# Side-chain replacements in a minibinder against a LysR family regulator

The target was a LysR family transcriptional regulator from Micromonospora.

Target sequence: MRLGLPPDGIDRHDESHYSDDCLVMTSQAEPVDIRGYQVNERELQAFVAVAEHGRMDMAARALGYSQPAVSYQIKCLEMTLGTKLFVRTSAGVTLTRSGALMLPSVQAVLTLMRGIKATTADLALAG

Starting binder sequence: MSEEEIQKIILSLLLAKLKDPNMSKAELKKILLKEFGNDPDARAFITKLVDTYEDFLAENQKQ

Co-folded model of the target and the binder:
Amino acid sequence: MRLGLPPDGIDRHDESHYSDDCLVMTSQAEPVDIRGYQVNERELQAFVAVAEHGRMDMAARALGYSQPAVSYQIKCLEMTLGTKLFVRTSAGVTLTRSGALMLPSVQAVLTLMRGIKATTADLALAG
Amino acid sequence: MSEEEIQKIILSLLLAKLKDPNMSKAELKKILLKEFGNDPDARAFITKLVDTYEDFLAENQKQ
Repeated sequence: MRLGLPPDGIDRHDESHYSDDCLVMTSQAEPVDIRGYQVNERELQAFVAVAEHGRMDMAARALGYSQPAVSYQIKCLEMTLGTKLFVRTSAGVTLTRSGALMLPSVQAVLTLMRGIKATTADLALAG
Repeated sequence: MSEEEIQKIILSLLLAKLKDPNMSKAELKKILLKEFGNDPDARAFITKLVDTYEDFLAENQKQ
């Protein structure tokens, strides 16, 4: 006699929940790194693109990512910073107060992380 | 300096501004130098980062 007790409420595929994609950094990546102690350029790019477009789908298209990838990168960044940067609206998303404060900071940081200026004019004046 | 250290310094800057959005440039440098300032290269990077970051903020706040 077999028991045939079907489980309920939990699919075996439910491991596909949310947290896996934070480990997508597979290069010499080590999951033991302090994931809350660093930010990567993709997360910052996603933040700026979403802030500029006001919509996840438009930001994803501009970056060449899928919308779920962009949404996940925003969520990872919010977890790392410990605050929400966007709120959902009927038209898309809008910045929270923290998000609005962070936007210029992230834009500046992205410029420095890339270390590339098409011309030297901006940096030459700083030096 | 490694990329990893740069990312950590950037994260610390962002977190500090979230906790105190009115923090002065001098205070921000002080916090970052306290955490990472043992390395002269890190000290130079932090100084440049904070100065450049505050200039971007000032430019974006021209209202």

All structures and binding effects described here were computed, and none was measured.

## 1. Leu13→Ile

Leu13→Ile, in the binder's first helix, gave a large predicted gain, and the mutant became the parent for the next replacement. Neither side chain made steady contact with the target. The new contacts arose elsewhere: binder Ile6 reached target Ile116, and binder Leu14 met target Val106 and Val109. The β-branched isoleucine may have acted indirectly, adjusting how the helix sat against this hydrophobic surface.

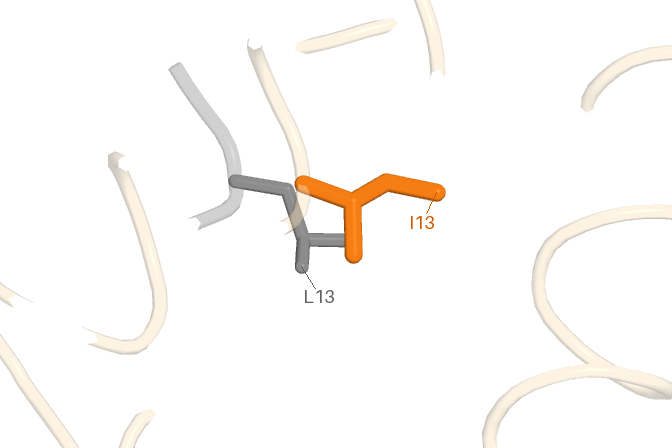
Leu13→Ile, with no target residue near enough to draw; close-ups show the old side chain in gray, the new one in orange and target residues in blue. Each close-up shows one of several predicted models, with close polar atoms joined by dashes; the text counts only contacts that most of the models share.

## 2. Gln7→Asn/Ile10→Leu

The calculation strongly favored Gln7→Asn/Ile10→Leu, both in helix 1, and the pair was carried forward. The shorter Asn7 still lay against target Gln38 but lacked the glutamine's hydrogen bond to it. Leu10 kept target Val109 and Met113 and let go of Val39. Further along, binder Lys17 picked up target Met102, and binder Tyr53 picked up target Leu112. A better overall fit may have outweighed the local losses, though neither replacement could be credited alone.

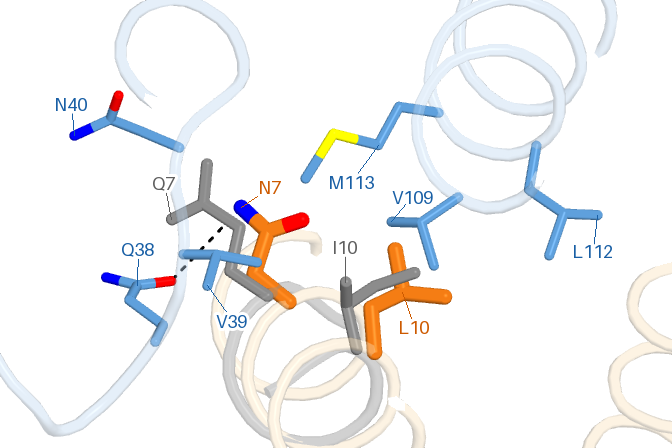
Gln7→Asn/Ile10→Leu with target Gln38, Val39, Val109 and Met113.

## 3. Asn7→Leu

With Asn7→Leu, the mutant was less likely to bind, by the model, and the parent stood. Leucine touched target Gln38 as asparagine had, but binder Lys17 lost target Met102. Since the two side chains are similar in size, a polar amide may simply have been the better neighbor for this loop glutamine.

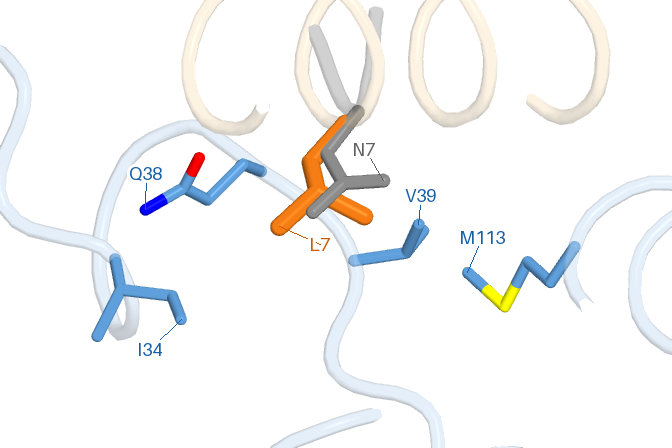
Asn7→Leu near target Ile34, Gln38, Val39 and Met113.

## 4. Phe45→Tyr

Phe45→Tyr, in helix 3, was a predicted loss and was dropped. Either ring only grazed target Ile116, so the added hydroxyl brought no new contact. Binder Lys17 and Pro21 meanwhile parted from target Met102 and Leu101, respectively, which suggested an indirect effect on how the binder was seated.

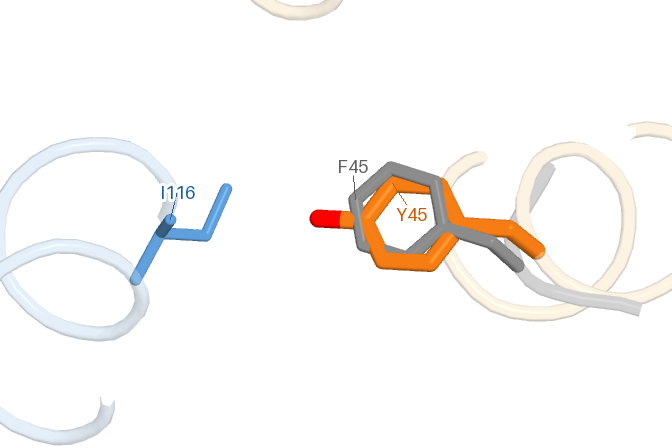
Phe45→Tyr beside target Ile116.

## 5. Asn7→Ala

Asn7→Ala was predicted to destabilize the complex greatly, so Asn7 stayed. Alanine still reached target Gln38, and binder Lys17 again lost target Met102. These were the same changes seen with leucine, so the contacts did not explain the larger penalty. Giving up both polarity and bulk may have cost more than giving up polarity alone.

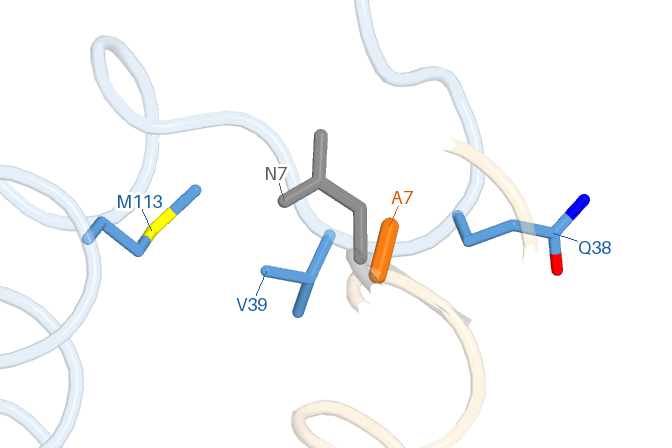
Asn7→Ala with target Gln38, Val39 and Met113.

## 6. Lys17→His

Lys17→His, late in helix 1, was predicted to stabilize the complex, and this mutant became the parent. Lysine had rested only on target Met102. Histidine kept that contact, added target Leu101 and Ser105, and hydrogen-bonded to the Leu101 backbone. Binder Leu14 also gained target Leu44. The compact imidazole probably suited this helix face because it offers a flat packing surface and a polar nitrogen, with less flexibility than lysine.

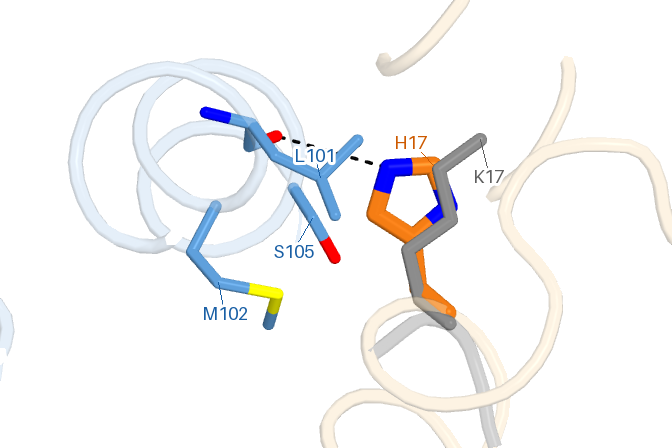
Lys17→His against target Leu101, Met102 and Ser105.

## 7. Leu15→Val/Tyr53→Thr

Leu15→Val/Tyr53→Thr, spanning helices 1 and 3, produced a large predicted loss and was not kept. In the parent, Leu15 touched target Leu81, while Tyr53 hydrogen-bonded to target Ser105 and covered target Ala108, Val109 and Leu112. The mutant could not be placed reliably on the target, so its contacts were unknown. Shorter, β-branched side chains could have lost reach or weakened their helices, but the two effects on the outcome were not separated.

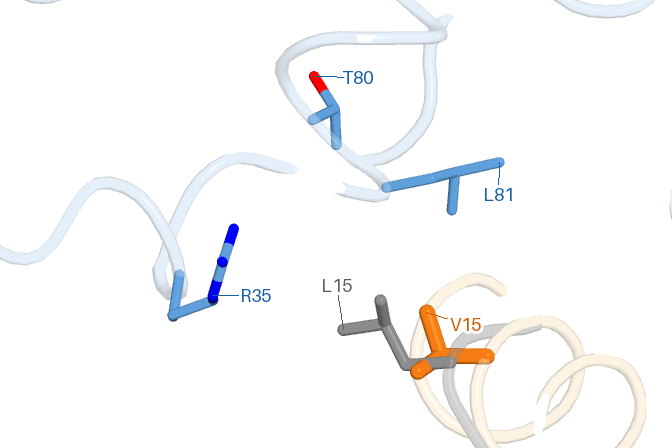
Leu15→Val, with the mutant laid onto the parent's pose, near target Arg35, Thr80 and Leu81.

## 8. Phe56→Leu

Phe56→Leu, in helix 3, left predicted binding about the same, and the parent was retained. Leucine met target Ala108, Thr111 and Leu112 just as phenylalanine had. An aliphatic side chain apparently served this patch as well as an aromatic ring.

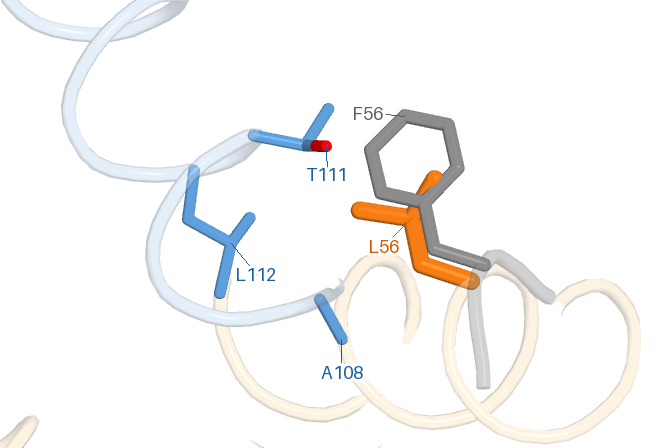
Phe56→Leu over target Ala108, Thr111 and Leu112.

## 9. Tyr53→Trp/Phe56→Ala

The helix 3 pair Tyr53→Trp/Phe56→Ala was disfavored by the calculation and set aside. Tryptophan stayed on target Ser105, Ala108 and Leu112 but lost Val109 and the hydrogen bond to Ser105. Alanine reached target Ala108 but no longer Thr111 or Leu112. In helix 1, binder Leu14 lost target Leu44, and binder His17 lost both target Met102 and its bond to the Leu101 backbone. The missing hydroxyl, the bulkier indole or the thinner packing at position 56 could each have contributed.

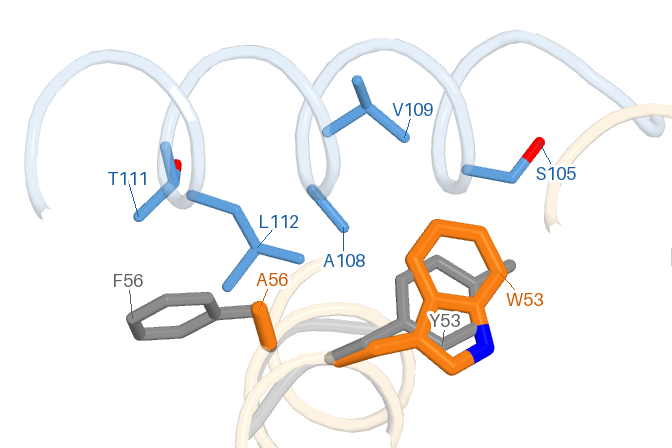
Tyr53→Trp/Phe56→Ala with target Ser105, Ala108, Val109, Thr111 and Leu112.

## 10. Leu15→Lys

Leu15→Lys was roughly neutral in the calculation, so Leu15 remained. Where leucine had leaned on target Leu81, lysine only brushed target Thr80 and Leu81. This tolerance of charge suggested a position at the rim of the interface. It also hinted that Tyr53→Thr mattered more in mutant 7, although valine was never tested alone.

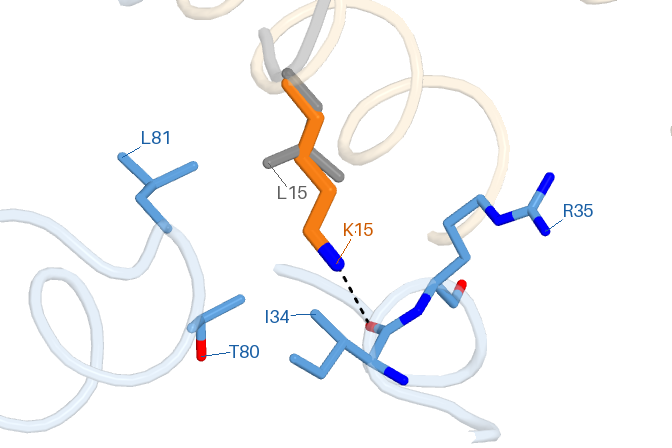
Leu15→Lys near target Ile34, Arg35, Thr80 and Leu81.

## 11. Glu4→Asn/Leu57→Tyr

By the model, Glu4→Asn/Leu57→Tyr made binding less likely, and neither replacement was kept. Glu4, early in helix 1, had skimmed target Gln38, whereas Asn4 had no steady partner. In helix 3, Tyr57 preserved the leucine's contacts with target Pro104 and Ser105. Binder Leu14 and His17, however, lost the same interactions as in mutant 9. The larger ring may have nudged helix 1 out of place, but an effect of Asn4 could not be excluded.

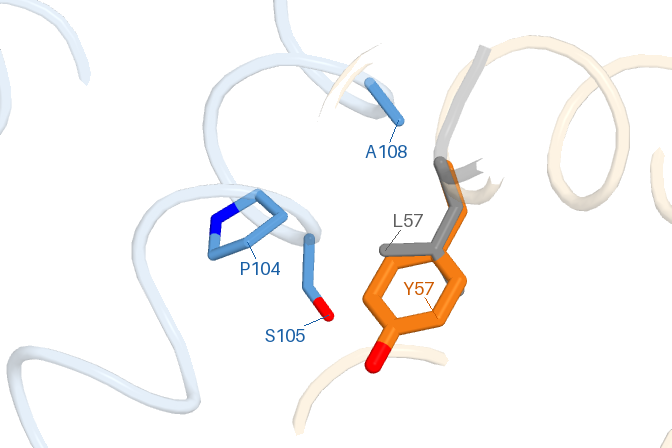
Leu57→Tyr beside target Pro104, Ser105 and Ala108.

## 12. Leu10→Met

Leu10→Met made no appreciable difference to predicted binding, and the parent stood. Methionine retained target Val109 and Met113 and extended to Leu112. Its extra reach may have been offset by the cost of ordering a more flexible side chain.

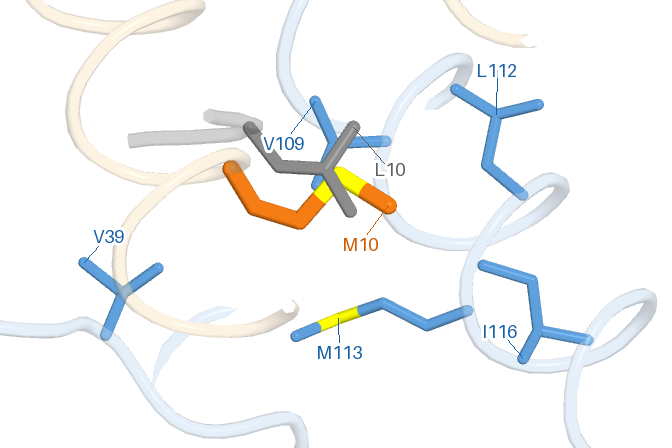
Leu10→Met among target Val39, Val109, Leu112, Met113 and Ile116.

## 13. Leu14→Asp/Leu18→Met

Leu14→Asp/Leu18→Met, in helix 1, was heavily disfavored by the calculation and was discarded. The parent's Leu14 nestled among target Leu44, Met102, Ser105, Val106 and Val109, and its Leu18 lay against target Leu81, Thr83 and Met102. No trustworthy bound arrangement emerged for the mutant. Burying a carboxylate in a largely hydrophobic pocket was the likelier cause, since methionine is a mild substitute for leucine, but neither replacement was isolated.

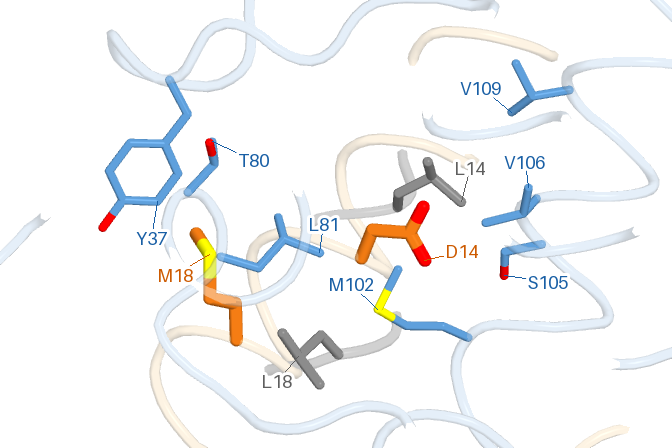
Leu14→Asp/Leu18→Met with target Leu81, Met102, Ser105, Val106 and Val109.

## 14. Leu57→Ser

Leu57→Ser led to a large predicted loss, so the leucine stayed. It had covered target Pro104 and Ser105, and with serine the model no longer settled on a convincing complex. A small polar residue probably could not supply that nonpolar cover, and serine's lower helix propensity may also have loosened helix 3.

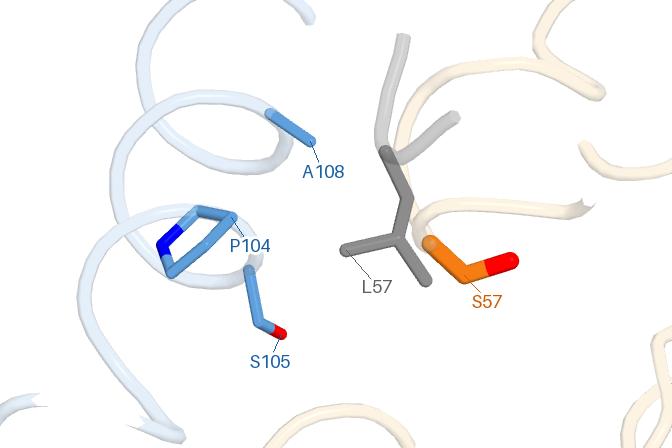
Leu57→Ser, with the mutant laid onto the parent's pose, near target Pro104, Ser105 and Ala108.

## 15. Leu11→Tyr

The Leu11→Tyr mutant was about as likely to bind as the parent, by the model, and was not adopted. From helix 1, tyrosine met target Tyr37, Gln38, Val39 and Thr80 as leucine had, while binder Leu15 slipped off target Leu81. This site, formed mostly by a loop, seemed to have room for a ring without rewarding it.

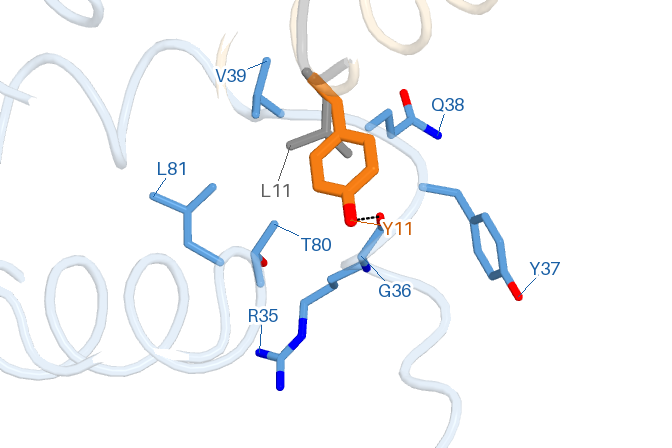
Leu11→Tyr against target Tyr37, Gln38, Val39, Thr80 and Leu81.

## 16. Asn60→Phe

Asn60→Phe, late in helix 3, left the predicted stability of the complex essentially unchanged, and Asn60 was retained. Asparagine had touched target Pro104 and hydrogen-bonded to its backbone. Phenylalanine gave up the bond but spread from Pro104 onto target Gln107 and Ala108, while binder Leu14 lost target Leu44. The broader packing plausibly balanced those losses.

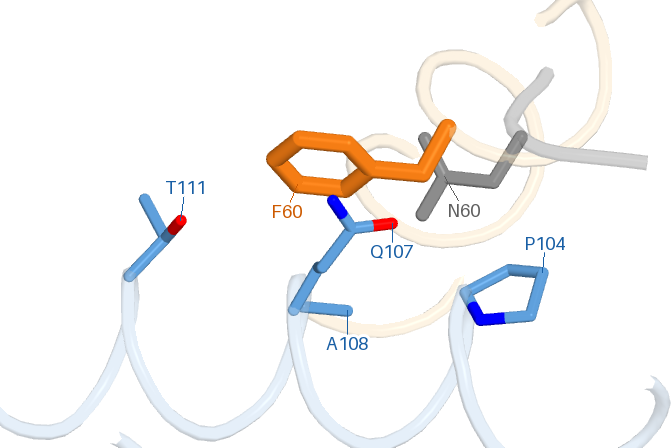
Asn60→Phe with target Pro104, Gln107, Ala108 and Thr111.

## The final design and what this target wants

The best design overall was mutant 6, which carried Gln7→Asn/Ile10→Leu/Leu13→Ile/Lys17→His and represented a large predicted gain over the start.

Final binder sequence: MSEEEINKILLSILLAHLKDPNMSKAELKKILLKEFGNDPDARAFITKLVDTYEDFLAENQKQ

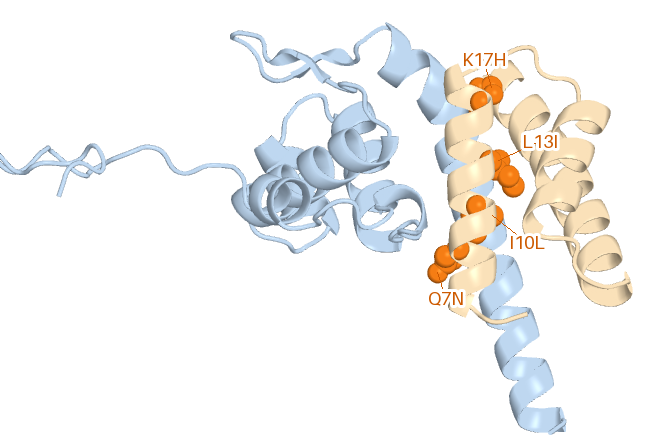
The whole final complex, with the target in pale blue, the binder in pale orange and side chains that differ from the start as orange spheres.

The predictions favored a mostly hydrophobic face, built from binder helices 1 and 3, laid along the target helix running from Leu101 to Ile116. On helix 1, this meant Leu14 in the central pocket, flanked by leucine or methionine at position 10 and by Leu18, with Ile13 apparently helping indirectly. On helix 3, it meant Tyr53, Leu57 over target Pro104, and phenylalanine or leucine at position 56.

The favored polar residues also packed against the target. Binder His17 bonded to the backbone of target Leu101, and binder Tyr53 to target Ser105. Binder Asn7 sat against target Gln38, and in the final model its backbone paired with that of target Val39. Binder positions 11, 15 and 60 were more forgiving, accepting tyrosine, lysine and phenylalanine, respectively, without predicted benefit.

The calculations argued against leucine or alanine at binder position 7, tyrosine at 45 and serine at 57. With less certainty, because these replacements came in pairs, they also argued against a charge at 14, giving up Tyr53, trimming 56 to alanine or enlarging 57 to tyrosine.